Client: How does a nanobody grip a surface where water-shy aromatic rings sit among positively charged arginines? The target is methylated-DNA-protein-cysteine methyltransferase from Geomicrobium.

Target sequence: MSNFYEEVYALTKQIPPGSVATYGLIARWLGNPRGARAVGWALQRTPHGARIPAHRVVRRDGTLAADHVFGGSDIQKELLENEGVPFTGNDRIDMNKAVWSGPVTDRFDA

Starting nanobody: QVKLQESGGGLVQPGGSLRLSCASSVPISSFSDMGWYRQAPGKQRELVAGISNLRYIYYADSVKGRFTISRDDAKNTVFLQMNSLTTEDTAVYYCNANEDTEEESIDYWGQGTQVTVSS

Modelled complex:
């Protein structure tokens, strides 16, 4: 059984530039649909130098990092804009366009 | 309505210990996670420690090794054992519980308990 933190990091690395995922989606994809806050805890512990794109993990309503995370909202917005993530205004991500389809991008066909 | 009641705060000397308790009016197993936040005057509220319903635990770097979070589901209570306190730990400590459903996330907050570390 993998360490939960390591599973969060591995999944987060798969988010392509220009896309985002929510804390809740990551939790669901890892089989823990009520674990969105624990995903946030893991991302605050991202190993130094691991190059995990934690900035691509956002709140479900499209607002940037929680107020309790050190002042990352301006930096996070800049990083996401540089990657082409669309915003609707008021520092809110256009979640209808930006959300990643998930770690397995299989077509839904018979 | 969910109510969270903190206790155990107070005045303590540097190097001392305190144990905070947070009693819930509902079973704590119903929450996705619980935790302790603190806010010093003029500073933003910060997460100190958290514990999920699956027992994953978080500590802020500033408290790791000195503070221990635990839960007792039978007593509907979460605890924060605070050892080796310094003046930098002086703050109001708030209990938080989160209920995360597929459609929304709901936070519940206690009223806060003052911890003052001074000689």
């Amino acid at each position: 059984m993998s360490n939960f933190y390591e599973e969060v990091y591995a999944l987060t690395k798969q988010i392509p530039p220009g896309s985002v995922a929510t804390y809740g989606l990551i939790a669901r994809w890892l089989g823990n649909p009520r674990g969105a806050r624990a995903v946030g805890w893991a991302l605050q512990r991202t190993p130094h130098g691991a190059r995990i794109p934690a900035h691509r993990v956002v709140r479900r309503d499209g607002t940037l990092a929680a107020d309790h995370v050190f002042g990352g909202s301006d930096i996070q917005k800049e990083l996401l804009e540089n990657e082409g993530v669309p915003f609707t205004g008021n520092d809110r991500i256009d979640m209808n366009k930006a959300v990643w389809s998930g770690p397995v991008t299989d077509r839904f066909d018979a | 309505q969910v109510k969270l009641q903190e206790s155990g705060g107070g005045l303590v000397q540097p190097g001392g210990s305190l144990r905070l308790s947070c009693a819930s009016s509902v079973p704590i197993s119903s929450f996705s996670d619980m935790g302790w936040y603190r806010q010093a005057p003029g500073k933003q509220r910060e997460l100190v420690a958290g514990i999920s319903n699956l027992r994953y635990i978080y500590y802020a770097d500033s408290v790791k090794g000195r503070f221990t979070i635990s839960r007792d589901d039978a007593k509907n209570t979460v605890f924060l054992q605070m050892n080796s306190l310094t003046t930098e730990d002086t703050a109001v400590y708030y209990c938080n519980a989160n209920e995360d459903t597929e459609e929304e996330s709901i936070d519940y907050w206690g009223q806060g308990t003052q911890v003052t570390v001074s000689s």

Consultant: It has to reconcile burying those rings with keeping the charges paired or in water. Every structure and binding verdict here comes from computation, not experiment. Numbering runs sequentially along each chain, without an antibody scheme, and residues are the binder's unless we call them the target's.

Client: What does F31Y+I51F, in CDR1 and CDR2, do?

Consultant: The start has no reliable predicted pose, so neither old residue has known contacts. The variant ranks lower. It also lacks a dependable pose, leaving the cause unknown.

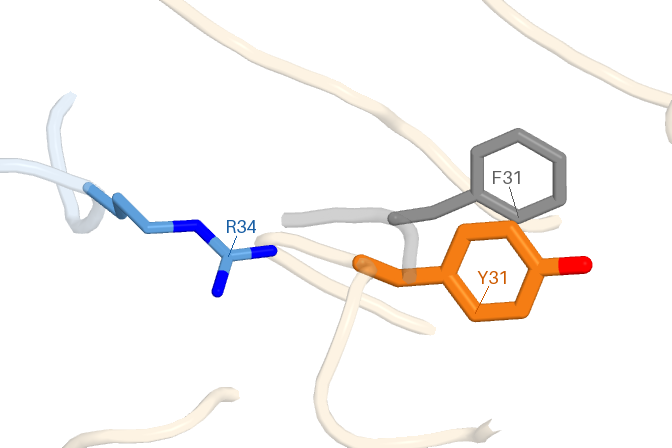
F31Y is shown with target R34; in close-ups the old side chain is gray, the new one orange and target residues blue. Throughout, dashed lines are the polar contacts of just the one model drawn; some don't hold up in repeat predictions, and the text doesn't count them.

Client: And D33L+L54Y, in the same loops?

Consultant: The original partners are again unknown. Predicted binding is reduced, with no trustworthy placement to explain why.

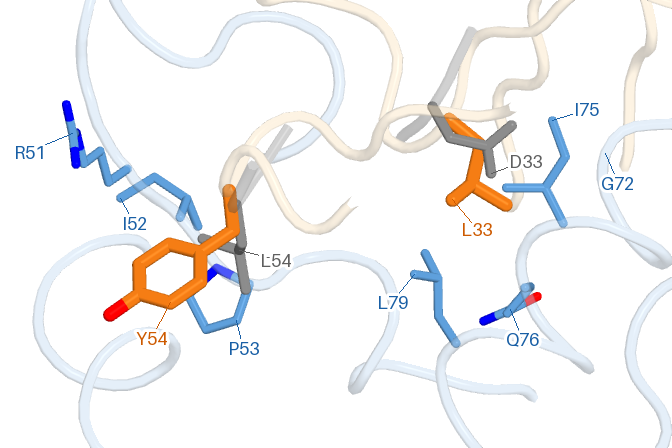
D33L+L54Y is shown with target R51, I75 and Q76, the old binder overlaid on the new pose.

Client: What about N98E, at a CDR3 position with no assigned contacts?

Consultant: It underperforms in silico. The binder remains unplaced, so I cannot say what the added charge meets.

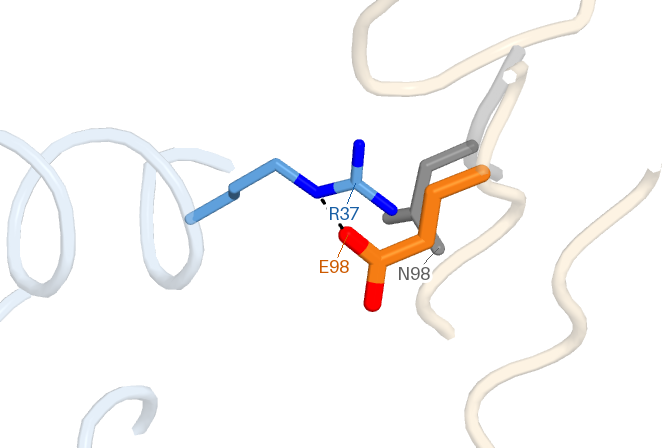
N98E is shown with target R37.

Client: S32Q lengthens a CDR1 side chain whose partners are equally uncertain. How does it fare?

Consultant: It ranks lower, still without a credible pose to interpret. The start remains the baseline, the design each variant is built on and compared with.

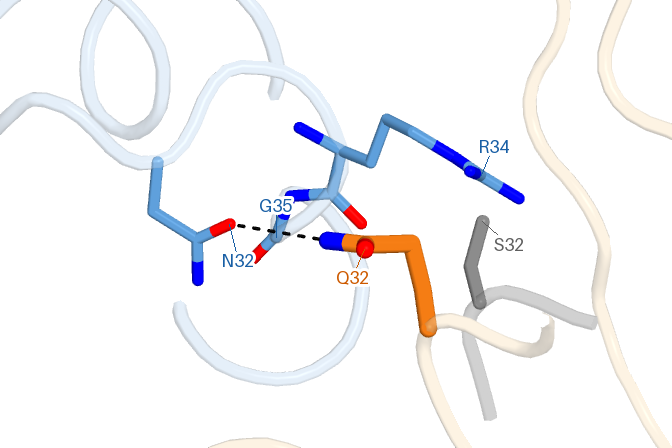
S32Q is shown with target N32, R34 and G35.

Client: And Y56V, at a CDR2 position with no established contacts?

Consultant: Predicted binding is improved, and this becomes the baseline. A definite pose emerges, with V56 against F4, Y5, A38 and W41 on the target's helices. Compact, nonpolar valine probably fits a hydrophobic patch where tyrosine is too bulky.

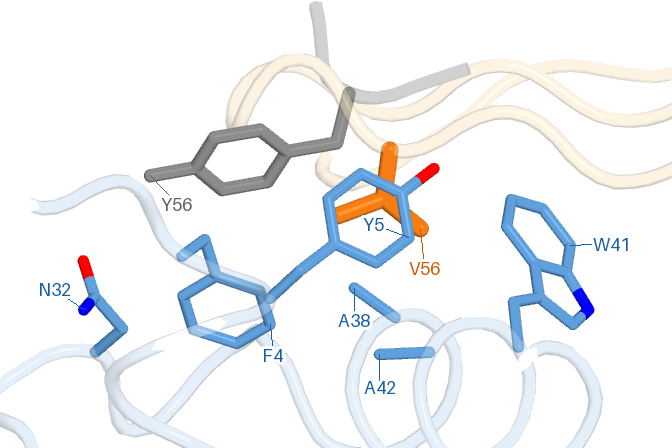
Y56V is shown with target F4, Y5, A38 and W41.

Client: N98 now rests against target R37. What does N98E do here?

Consultant: The variant ranks far lower and has no reliable pose. Glutamate beside arginine sounds attractive, but a salt bridge needs suitable geometry. The longer, charged side chain may not fit, though the contacts do not settle it.

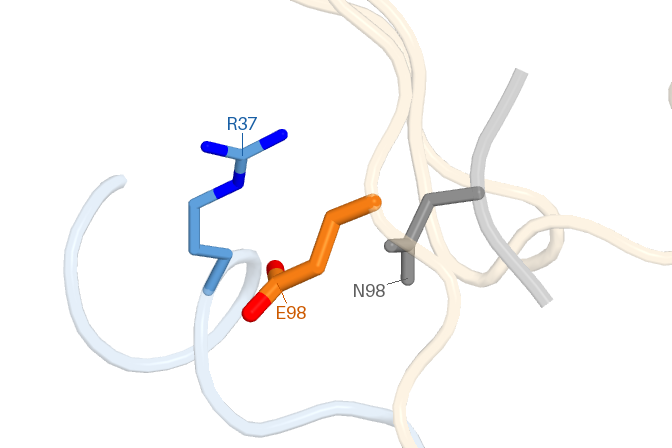
N98E is shown with target R37.

Client: D33 lies against target R37 and W41, forming a salt bridge with that arginine. What happens with D33G?

Consultant: By the model, it is less likely to bind, and its placement becomes uncertain. Glycine removes both charge and side-chain packing, which plausibly costs the binder an anchor.

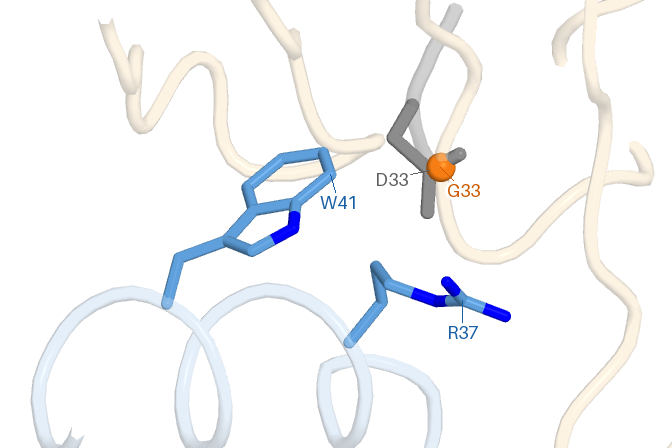
D33G is shown with target R37 and W41.

Client: How about Y58H, where the CDR2 tyrosine leans on target W41?

Consultant: It ranks lower. H58 contacts target W41 and R45 and hydrogen-bonds to target Y5, but the I57 backbone loses its own bond to that tyrosine. The exchange apparently does not repay shrinking the ring.

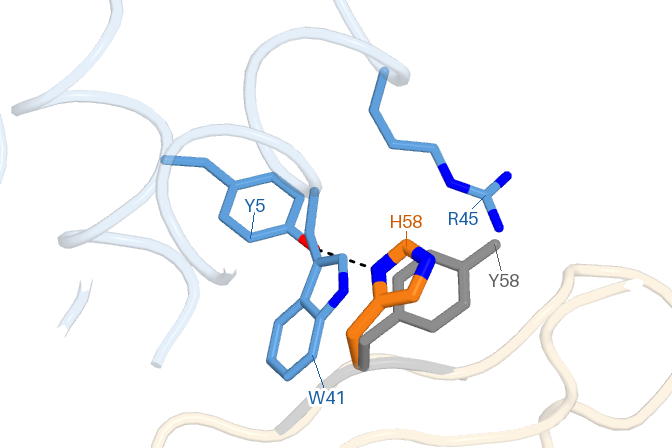
Y58H is shown with target Y5, W41 and R45, the old binder overlaid on the new pose.

Client: L54 touches target F4 and N32, while V56 occupies the hydrophobic patch. What does L54A+V56D give?

Consultant: Predicted binding is reduced, with no settled pose. Burying aspartate among aromatic rings should be costly, and alanine offers less packing than leucine, but the effects cannot be separated.

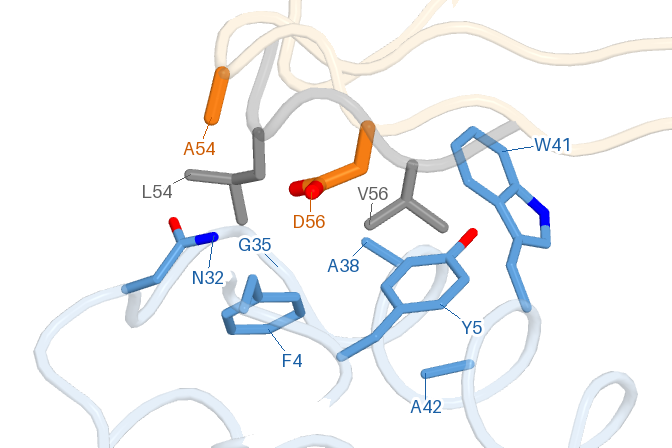
L54A+V56D is shown with target F4, Y5, N32 and W41.

Client: G50, in CDR2, only grazes target W41. What about G50W?

Consultant: It underperforms badly in silico and loses the defined pose. There is probably no room for a large ring, even though glycine makes little contact.

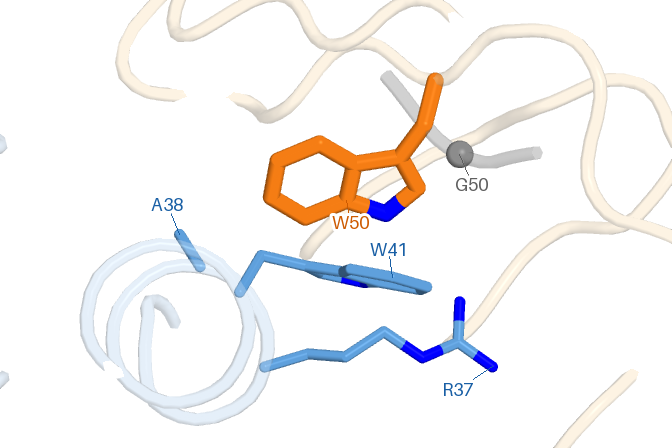
G50W is shown with target R37, A38 and W41.

Client: Consider N53D+D100N. N53 in CDR2 has no consistent partner, and D100 in CDR3 brushes target R34 and A36.

Consultant: This variant ranks higher, so both mutations join Y56V in the baseline. D53 forms a salt bridge with target R34, while N100 only skims target R34, A36 and R37. The new charge pair is a plausible explanation, but neither mutation is assessed alone.

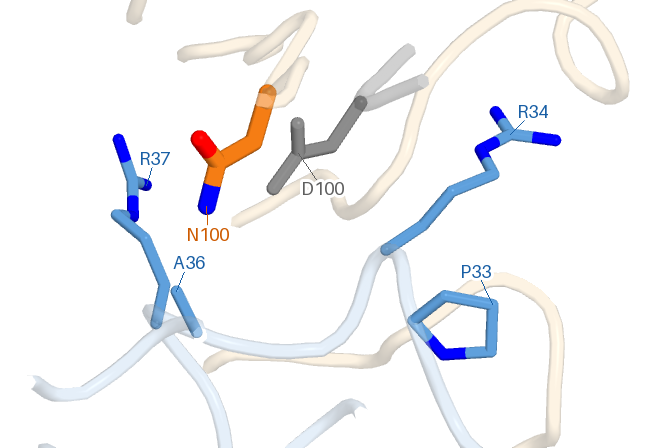
D100N is shown with target P33, R34, A36 and R37.

Client: S32 sits against target R34. What does the extra methyl group of S32T do?

Consultant: Predicted binding is sharply reduced. T32 still touches target R34, but the backbones of S29, S30 and F31 lose their hydrogen bonds to it. The branched side chain seems to disturb the loop's fit around the arginine.

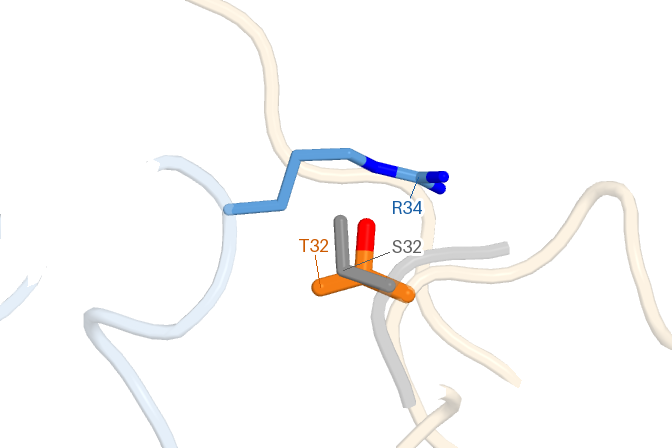
S32T is shown with target R34.

Client: And G50F, at the glycine lightly touching target W41?

Consultant: It ranks far lower, without a dependable pose. Together with the tryptophan result, this suggests that position 50 cannot house an aromatic ring.

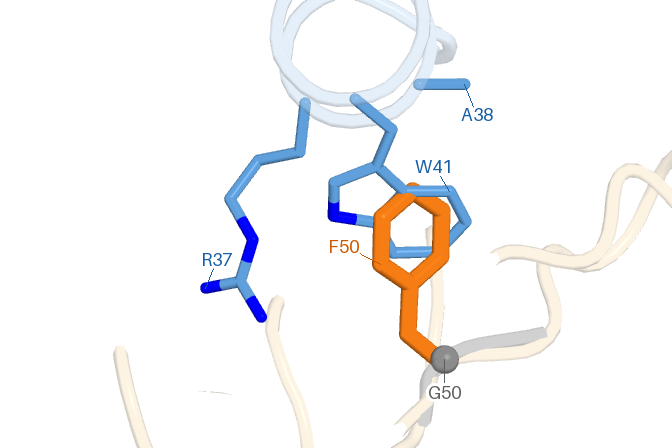
G50F is shown with target R37, A38 and W41, the variant overlaid on the earlier pose.

Client: In this baseline, Y58 contacts target W41 and R45. How does Y58Q compare?

Consultant: It is much less likely to bind, by the model. Q58 still touches target W41 and hydrogen-bonds to target Q44. Elsewhere, L54 gains contact with target F4, and V56 with target W41, which framework L47 releases. The backbone bond to target R45 passes from Y59 to I57, and F31 loses its bond to target R34. I infer that the ring helps seat the wider interface.

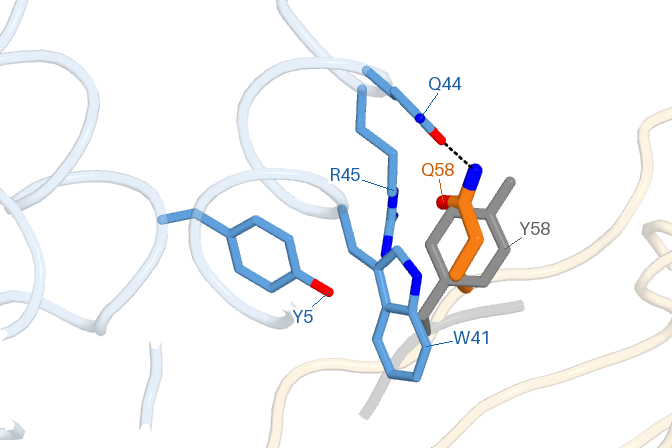
Y58Q is shown with target Y5, W41, Q44 and R45.

Client: D33N+Y58S changes both the acid paired with target R37 and the ring on target W41 and R45. What follows?

Consultant: The variant underperforms in silico. It adopts a different pose, with N33 against target I75 and Q76, and S58 touching target E78 and hydrogen-bonding to target N82. Losing charge and ring together may release the original site, but their shares are unclear.

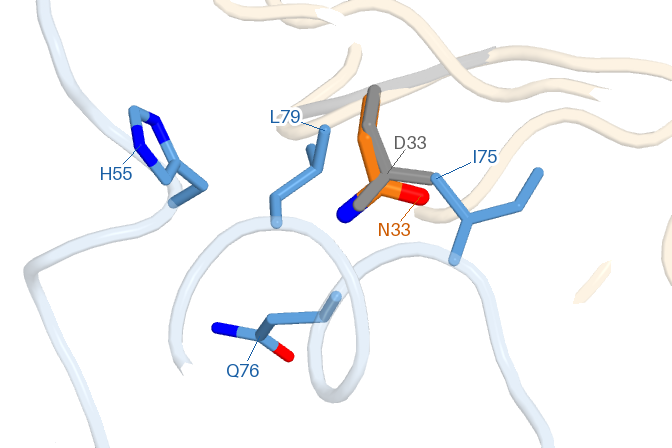
D33N is shown with target H55, I75, Q76 and L79, the old binder overlaid on the new pose.

Client: E102, in CDR3, hydrogen-bonds through its backbone to target R60. What about E102D?

Consultant: Predicted binding is essentially unchanged, and the baseline keeps E102. D102 retains the backbone bond and adds a salt bridge to target R28. An exposed charge pair may gain little over contact with water.

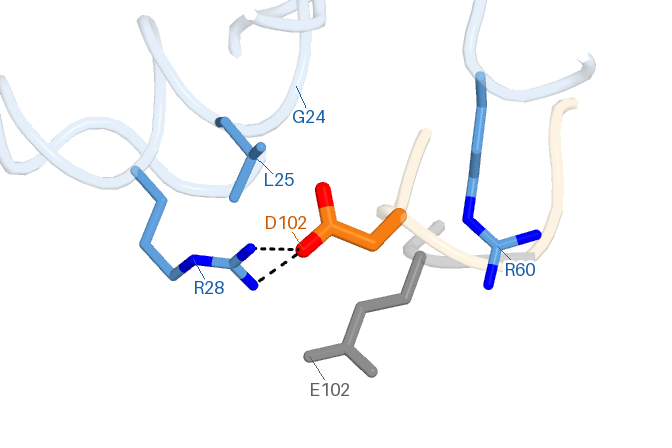
E102D is shown with target G24, L25, R28 and R60.

Client: And I51W+E102D? I51 has only glancing contact with target W41, and E102 has that bond to target R60.

Consultant: It ranks far lower, and no reliable pose remains. Since E102D alone is about neutral, I51W is the likely cause. This position usually points into a nanobody's core, where tryptophan could distort CDR2.

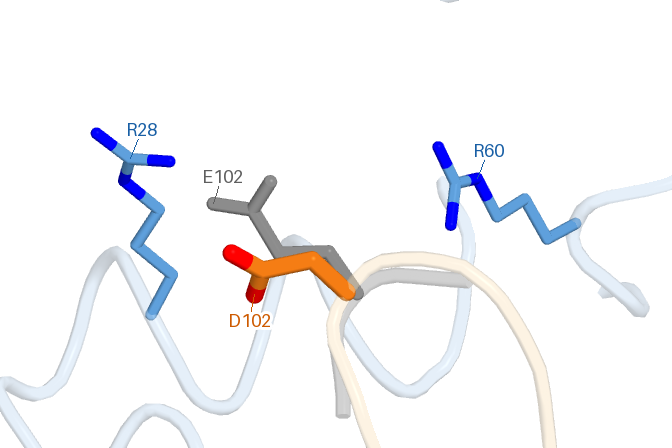
E102D is shown with target R28 and R60.

Client: L54 currently rests on target N32. What does L54R do?

Consultant: It outperforms the baseline in silico and is kept. R54 preserves that contact and adds a hydrogen bond to the backbone of target G31. Arginine's long reach and hydrogen-bond donors probably suit this polar loop, despite the site's positive charge.

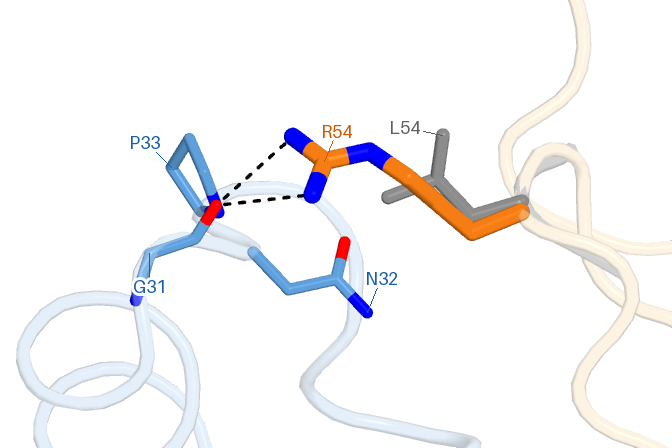
L54R is shown with target G31, N32 and P33.

Client: Which design is best overall?

Consultant: The one carrying N53D+L54R+Y56V+D100N. It ranks far higher than the start, although confidence in its predicted interface is only moderate.

Final sequence: QVKLQESGGGLVQPGGSLRLSCASSVPISSFSDMGWYRQAPGKQRELVAGISDRRVIYYADSVKGRFTISRDDAKNTVFLQMNSLTTEDTAVYYCNANENTEEESIDYWGQGTQVTVSS

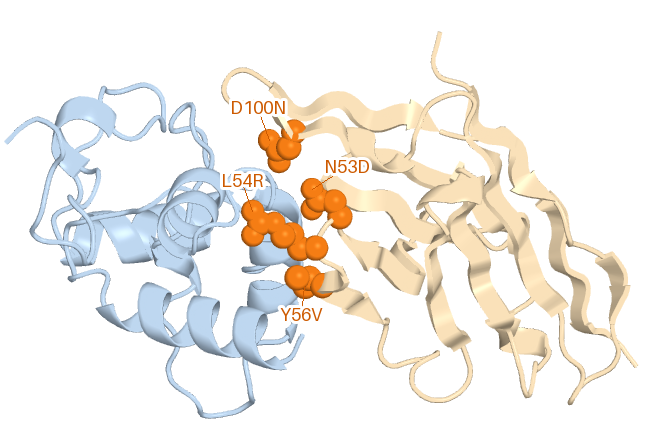
The final complex shows the target in pale blue and the binder in pale orange, with side chains that differ from the start as orange spheres.

Client: So what does this target want from a binder?

Consultant: The predictions favor a closely fitted hydrophobic center: compact, nonpolar V56 on target F4, Y5 and A38, with aromatic Y58 and framework L47 on target W41.

Around it, they favor well-placed acids: D33 and D107 for target R37, D53 for target R34, and D61 for target R45. Neutral N96 and N98 also meet target R37, while the long donor R54 reaches the backbone of target G31. The binder's backbone contributes too, from S29 through F31 to target R34, I57 to target Y5, Y59 to target R45, and E102 and E103 to target R60.

They favor keeping small serine at 32 and disfavor aromatic bulk at 50, 56 and probably 51, removing the acid at 33, or trading Y58 for smaller polar residues. Nor do they reward every acid near an arginine: glutamate at 98 ranks much lower, and an extra salt bridge at 102 brings no clear predicted gain.